# Side-chain changes in a minibinder against 3-dehydroquinate dehydratase

Target, 3-dehydroquinate dehydratase from Lachnospiraceae: MRKSIIIREMELGAGKPKTCVPITGKTEMEILKEAMLAKEGGADLVEWRVDHFVEVRNFNTVIRIAKSMREILENLPILFTFRTEGCDNAVTQEEYTAINEYVIRKEVVDMIDIELFMGDEVCQNLSRLAHKHNCVVVISNHDFDRTPNEQVIVERLCRMRELGADVPKIAVMPHNAEDVLTLLSATNQYANVHADGPLITMSMNDLGKISRVSGEIFGSALTFGSTVRSSAPGQMHLKDVEIMLDILHTRRER

Starting binder, 83 residues: SDEEEIRRQLRALFREAVRLARAMRQARTFEDLDAVMAGVRRLRARLERNFPGNIDAEAMLELLDYLDFKDREKRREFEEEAN

Predicted structure:
């Protein structure tokens, strides 16, 4: 039995997987436009990929934009993500910690993403700080090269929980259908055997698309969609994701 | 500076775009839609006249294009309800 988490009005981990729109604007206006489109497009929450923001190292500007996003999004949760995995730009552990701590202390977002491979101390310290400030912790890992075997995936998800995650998250790169099955099998095993809360999993690229819409059955609580027509390979438009989730939804008495 | 003044102007125009988007969401009558779209036309004209080629103005124009779409969608819905 999976437990759900309530974030504002969103119940993460119950019913259909929730739809998240990543906001990748490079300027303030692009960020706020994307937030408005996500709100009006019917997203359940947004992820602010703040690593795309050209002024991310101006912390006061980041806070001001987060407050403007809150005004636009009203009660929609905001997941704050400074992604470093798979990025070309060097980011020191100190820089990564500093902006996340600043944002957490200012209490302007609902959820924070902490990368597993930043290390145990970073994960534990940021998790404790986030919980002190009523911020939900996602601990995440991204393998842009391959799909680890099922046991490794499950162990990473469990380790994220041990380090303070409310919601463990993993994304992996498939090279064949068996890799997609491995991710789905790991999701199901974690959800049925290990989970005491929601999790987020996906198999990347076009090959892994099924994993982005099948989470109600296998146990992934959240999926991603875009509000722009031209999206990266593997990422679907929000409306298409919502249609697929509705079609796949198990209609049972609650 | 000129850049700071331009940013201030664009932020003010964006706040108006947000107001129009909220008014569109709350619109319940053809009169409501007419009022929102009059505002959309005025804001579009200001952005195109005063900020041609500006990337932030282009972002706002995309939001106004979305409001054009919502206007058409809601008018269809209201017409169906009237019949």
């Amino acid at each position: 039995m999976r437990k759900s988490i309530i974030i504002r009005e969103m119940e993460l981990g119950a019913g259909k997987p929730k739809t998240c729109v990543p906001i990748t604007g490079k300027t303030e206006m692009e960020i706020l436009k994307e937030a408005m489109l996500a709100k009006e497009g019917g997203a359940d929450l947004v992820e602010w990929r703040v690593d795309h923001f050209v002024e991310v190292r101006n912390f006061n500007t980041v806070i001001r934009i987060a407050k403007s996003m809150r005004e636009i999004l009203e009660n929609l949760p905001i997941l704050f993500t400074f992604r470093t995995e798979g990025c070309d730009n060097a980011v020191t552990q100190e820089e990564y910690t500093a902006i996340n701590e600043y944002v957490i202390r200012k209490e302007v977002v609902d959820m924070i993403d902490i990368e597993l491979f930043m290390g145990d101390e970073v994960c534990q310290n940021l998790s404790r700080l986030a919980h002190k400030h009523n911020c939900v912790v996602v601990i995440s890992n991204h393998d842009f090269d391959r799909t680890p075997n099922e046991q490794v995936i499950v162990e990473r998800l469990c380790r994220m929980r041990e380090l303070g995650a409310d919601v463990p998250k993993i994304a992996v790169m498939p090279h064949n259908a068996e890799d997609v099955l491995t991710l789905l099998s790991a999701t199901n095993q974690y959800a049925n055997v290990h989970a005491d809360g929601p999790l987020i999993t996906m198999s990347m690229n076009d090959l892994g698309k099924i994993s982005r819409v099948s989470g109600e059955i296998f146990g992934s609580a959240l999926t991603f969609g875009s509000t722009v027509r031209s999206s990266a390979p593997g990422q679907m438009h929000l409306k298409d994701v919502e249609i697929m989730l509705d079609i796949l939804h198990t209609r049972r008495e609650r | 500076s000129d850049e700071e003044e331009i940013r201030r102007q664009l932020r003010a125009l964006f706040r108006e775009a947000v107001r129009l988007a909220r008014a569109m969401r709350q619109a319940r009558t053809f009169e409501d839609l007419d009022a929102v779209m009059a505002g959309v036309r005025r804001l579009r004209a200001r952005l195109e006249r005063n900020f041609p080629g500006n990337i932030d103005a282009e972002a706002m124009l995309e939001l106004l294009d979305y409001l054009d779409f919502k206007d058409r969608e809601k008018r269809r819905e209201f017409e169906e309800e009237a019949n």

The site is a mostly helical surface where target M29, L32, M36, L37 and I72 form a hydrophobic patch among the charged E28, E30, K33, E40 and E74. Binder helix 1 lays F14, V18 and A21 on this patch and pairs arginines with target glutamates, while helix 3 contributes D56, A59, E62, L63 and Y66. All structures and binding effects described here come from computation rather than measurement. Each round alters the parent sequence, the best design up to that point, and is compared with it.

## Contacts around target M36 and T27

In round 1, the variant with A21->G and R25->L is likely to bind far less avidly than the parent sequence. In the parent, binder A21 rests on target M36, and R25 forms salt bridges with target E40 and E74. The variant has no reliable bound pose. Leucine cannot form those bridges, and glycine removes a methyl group and tends to loosen helices, so either change could be responsible.

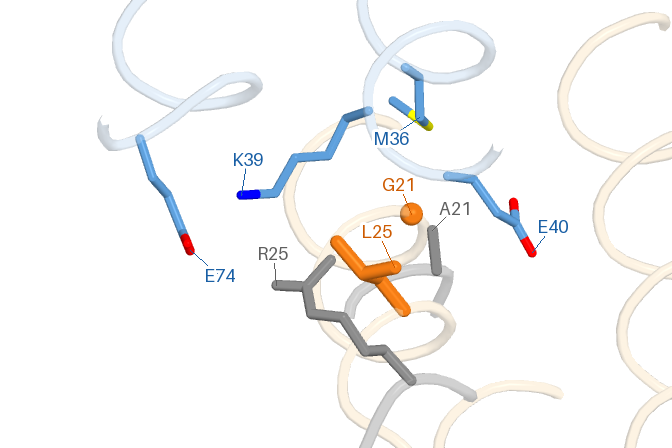
R25->L and A21->G with target M36, K39, E40 and E74; close-ups show old side chains in gray, new ones in orange and target residues in blue. Here and below, any dashes link polar atoms that lie close in one sampled model; the text goes by what most predictions agree on, which may be fewer bonds.

With D56->E in round 2, the binder is predicted to grip the target less well. Either side chain hydrogen-bonds to target T27 and lies against M29, but binder F14 loses target K33 and binder V18 loses target I72. The extra methylene may preserve the local contacts at the cost of shifting helix 1.

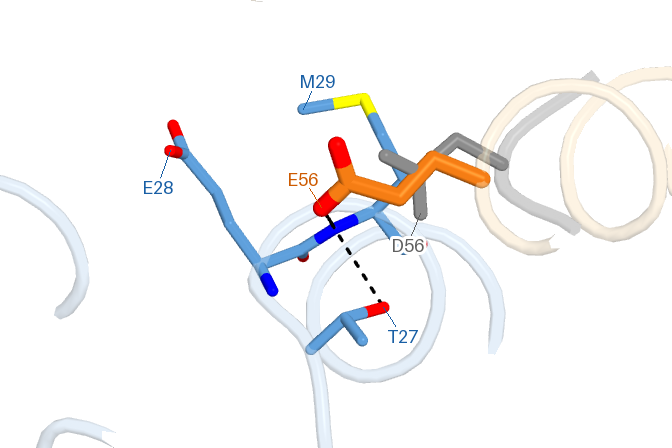
D56->E with target T27, E28 and M29.

As a result of A21->V in round 3, a great deal of predicted affinity is gained. Valine keeps alanine's contact with target M36 and also reaches E40. Elsewhere, binder I55 meets target E30, while binder V18 parts from target I72. The branched side chain probably fills space that alanine leaves open. This variant becomes the parent sequence.

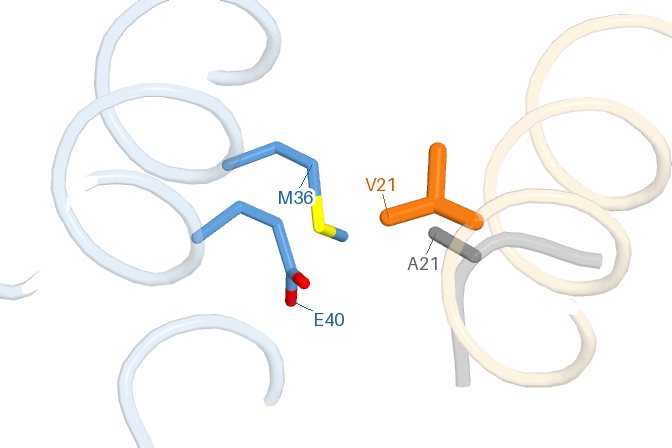
A21->V with target M36 and E40.

## Helix 3, the C-terminus and the charged contacts

Per the model, D56->N with E62->F in round 4 probably impairs recognition of the target severely. In the parent, binder D56 hydrogen-bonds to target T27, and E62 forms a salt bridge with target K33. The variant cannot be placed with confidence. Both changes remove a negative charge and one adds an aromatic ring, but their effects cannot be separated.

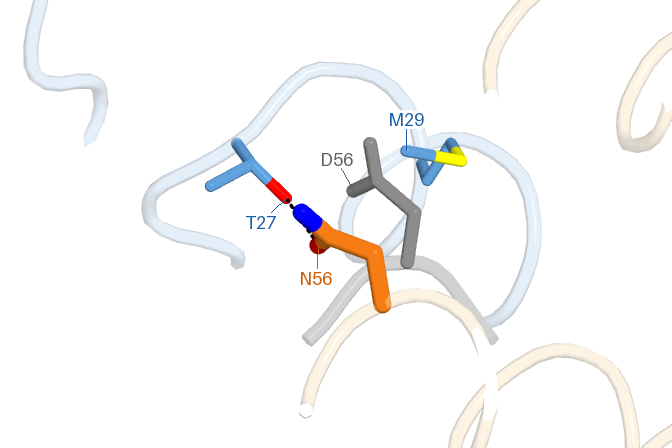
D56->N with target T27 and M29.

If N83->D were made, as in round 5, predicted binding would be essentially untouched. The binder's last residue has no stable target contact in either form, which presumably makes its charge unimportant. The change is not retained.

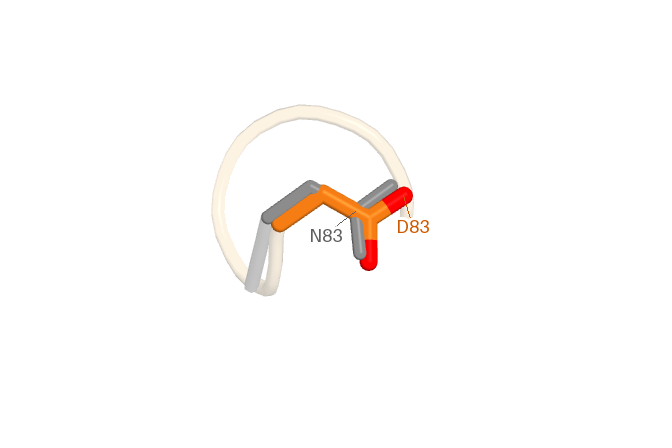
N83->D, with no target residue near enough to draw.

In round 6, E62->W in the binder is expected to lower affinity. Tryptophan still lies along target K33 and adds contact with L37, but gives up the salt bridge to K33. The added hydrophobic contact brings no net benefit, perhaps because the large, rigid ring fits poorly here.

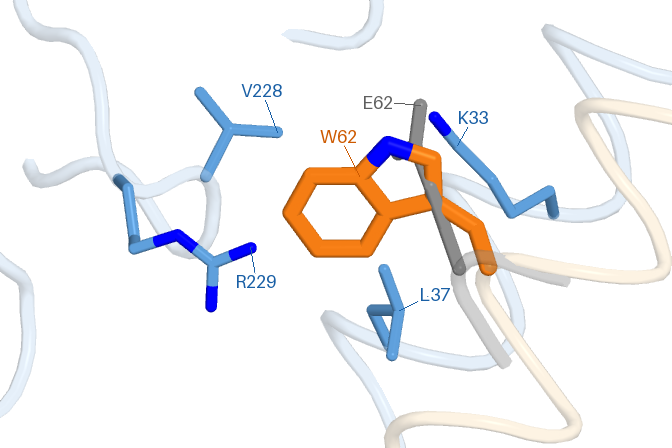
E62->W with target K33, L37, V228 and R229.

The round 7 variant, M60->Q with Y66->L, is predicted to bind less avidly than the parent sequence. Binder Q60 meets target M29, whereas M60 has no steady partner, and L66 keeps tyrosine's contacts with target L37 and E40. The contacts alone do not explain the decline. A polar amide beside M29 or a smaller side chain over L37 could contribute.

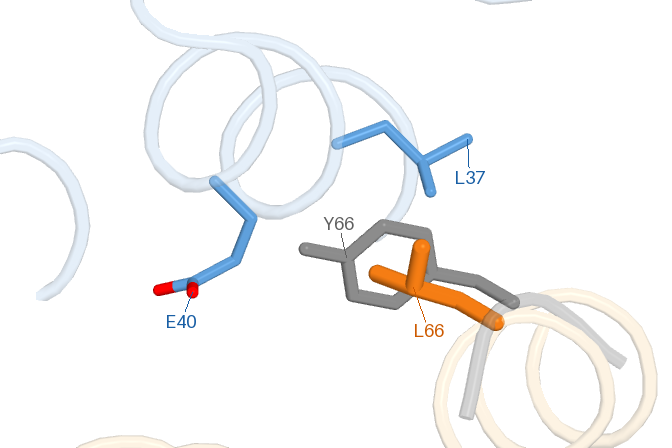
Y66->L with target L37 and E40.

With R25->M and E62->F in round 8, the modelled grip on the target is far worse. No dependable pose emerges. Methionine cannot replace the arginine's salt bridges to target E40 and E74, nor phenylalanine the glutamate's bridge to target K33. E62->F is shared with round 4, but neither round isolates it.

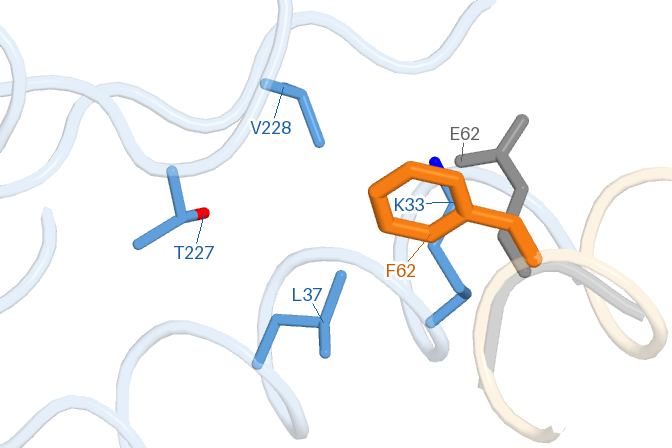
E62->F, laid onto the parent's pose, with target K33, L37, T227 and V228.

## Contacts around target M29 and E40

As a result of M60->F in round 9, computed affinity is lost. The ring gains a contact with target M29, but binder I55 loses target E30 and binder L63 loses target K33. Making room for phenylalanine may disturb the seating of helix 3.

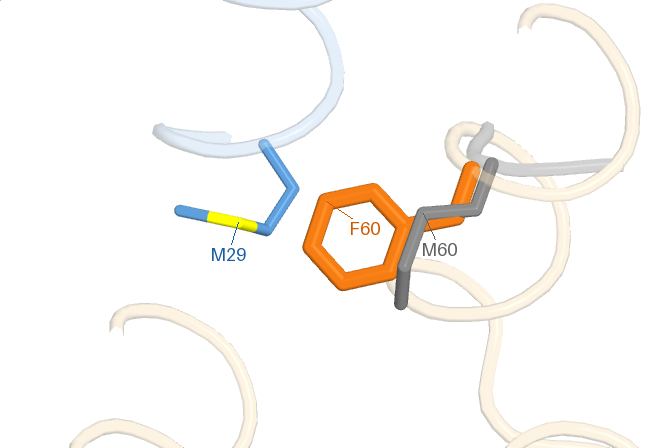
M60->F with target M29.

Per the model, F14->L in round 10 probably impairs recognition. Binder F14 spans target M29, L32, K33 and I72, whereas leucine reaches only M29 and L32. Binder I55 also loses target E30. Hydrophobicity alone seems insufficient at a position where the ring's breadth connects separate target helices.

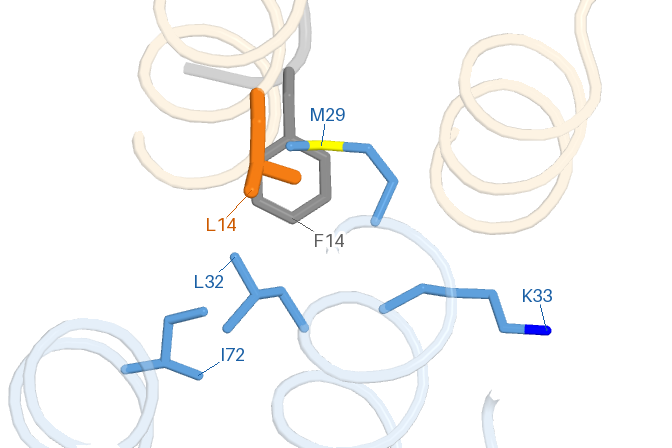
F14->L with target M29, L32, K33 and I72.

If R25->Y were made, as in round 11, predicted binding would be severely compromised. The parent's arginine pairs with target E40 and E74, and the variant finds no convincing pose. This single change, consistent with rounds 1 and 8, suggests that the acidic pair needs a positively charged partner.

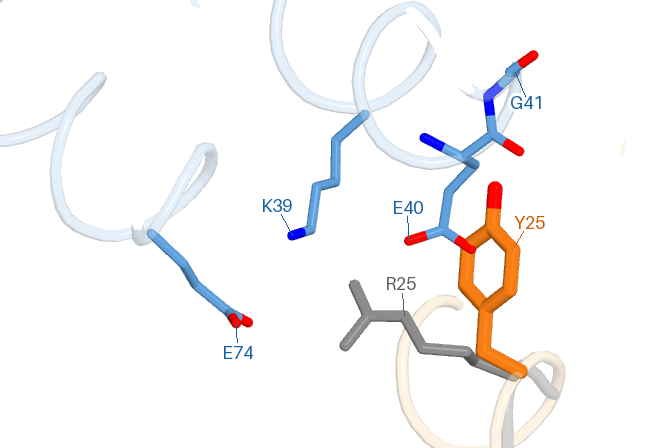
R25->Y, laid onto the parent's pose, with target K39, E40, G41 and E74.

## Contacts around target K33

In round 12, A59->S in the binder is expected to leave affinity about intact. Serine keeps alanine's contacts with target M29 and K33, though not E30. Its small size probably explains the tolerance, and the parent sequence keeps alanine.

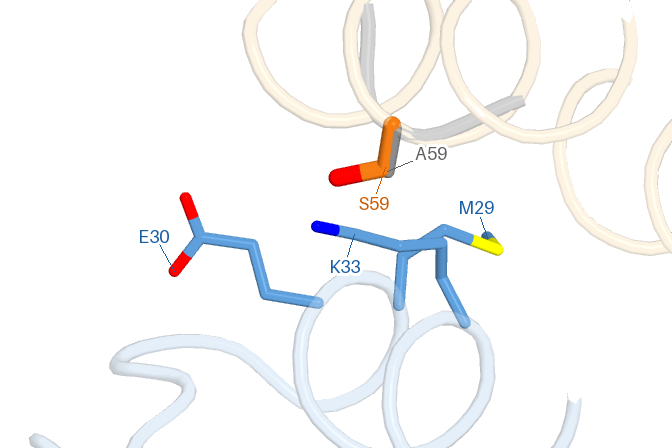
A59->S with target M29, E30 and K33.

The E62->I variant of round 13 is predicted to bind about as well as the parent sequence, and is not adopted. Isoleucine leans on target K33 without glutamate's salt bridge. That bridge therefore looks dispensable, which points toward size or shape as tryptophan's difficulty in round 6.

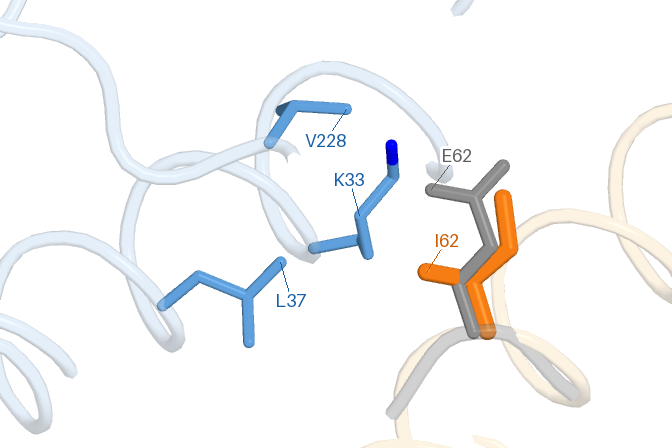
E62->I with target K33, L37 and V228.

## Positions along helices 1 and 3

With V21->T and D56->R in round 14, the binder is expected to grip far less well. Its position on the target becomes uncertain. Threonine introduces a hydroxyl where valine meets target M36 and E40, and arginine puts a long cation where aspartate fits against target T27 and M29. Either could disrupt the fit.

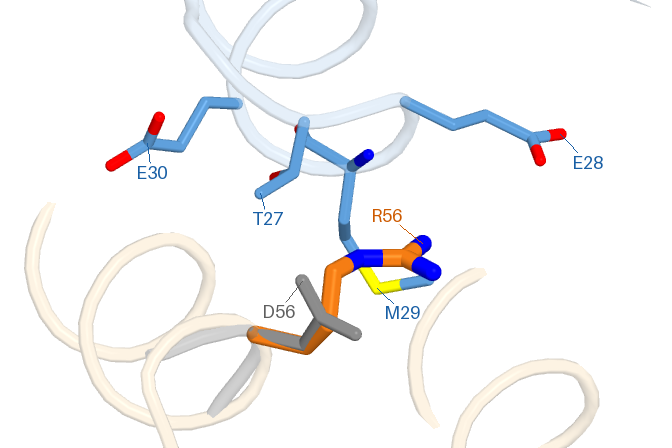
D56->R, laid onto the parent's pose, with target T27, E28, M29 and E30.

As a result of E62->I and Y66->A in round 15, much predicted affinity is lost. In the parent, binder E62 engages target K33 and Y66 covers target L37 and E40; the variant has no trustworthy pose. Since E62->I alone is tolerated, removing the tyrosine ring is the likelier cause, although the changes may compound each other.

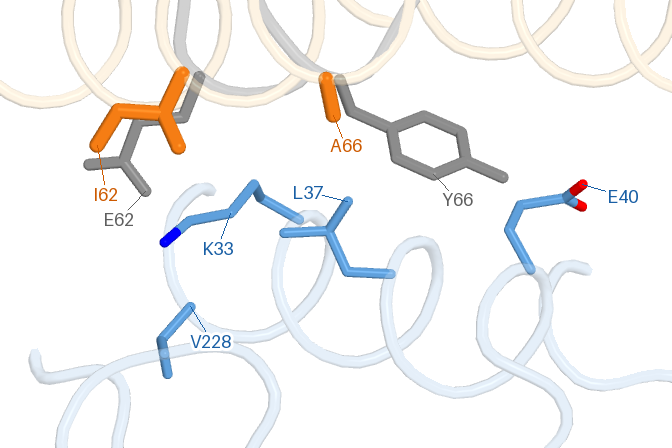
E62->I and Y66->A, laid onto the parent's pose, with target K33, L37, E40 and V228.

Per the model, R7->L with M60->I in round 16 probably enhances recognition. Binder R7 pairs with target E55 in the starting design but has no persistent contact in the current parent. L7 only grazes target M29, and binder position 60 has no steady partner before or after. These contacts do not explain the gain, and neither change can be credited alone. Both are carried forward.

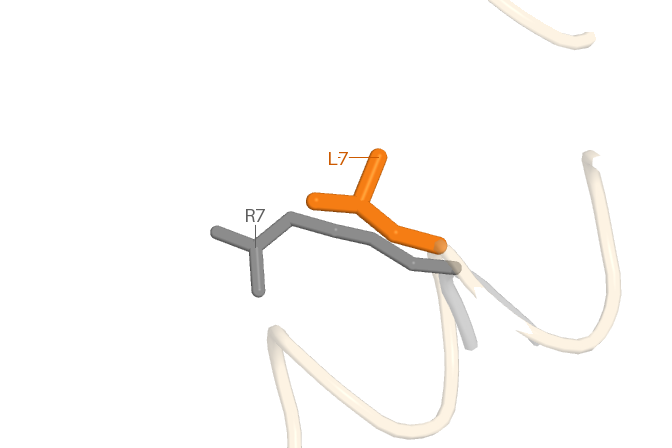
R7->L, with no target residue near enough to draw.

## The whole interface

The best design combines R7->L, A21->V and M60->I. It has a confidently modelled interface and is predicted to bind far better than the starting binder.

Its sequence: SDEEEILRQLRALFREAVRLVRAMRQARTFEDLDAVMAGVRRLRARLERNFPGNIDAEAILELLDYLDFKDREKRREFEEEAN

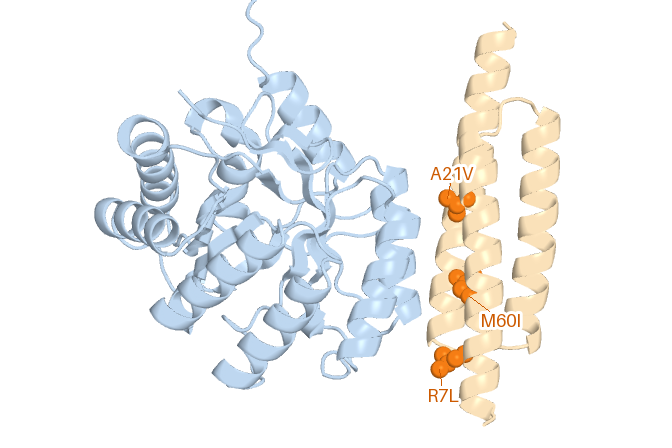
The final complex, with the target in pale blue, the binder in pale orange and side chains that differ from the start as orange spheres.

On binder helix 1, the predictions favor a broad aromatic ring at 14 across the hydrophobic patch, valine over alanine at 21 against target M36, and arginine at 25 for target E40 and E74. On helix 3, they favor the short aspartate at 56 beside target T27, accept alanine or serine at 59 and glutamate or isoleucine at 62, and appear to prefer a large side chain such as tyrosine at 66. L7 and I60 are favored as a pair. Binder R11, V18, R22, I55 and L63 also contact the target, but their alternatives are untested.

The predictions argue against removing the charge at binder position 25, shrinking 14 or 66, lengthening 56, and placing bulky aromatics at 60 or 62, even where such rings add a contact with the target.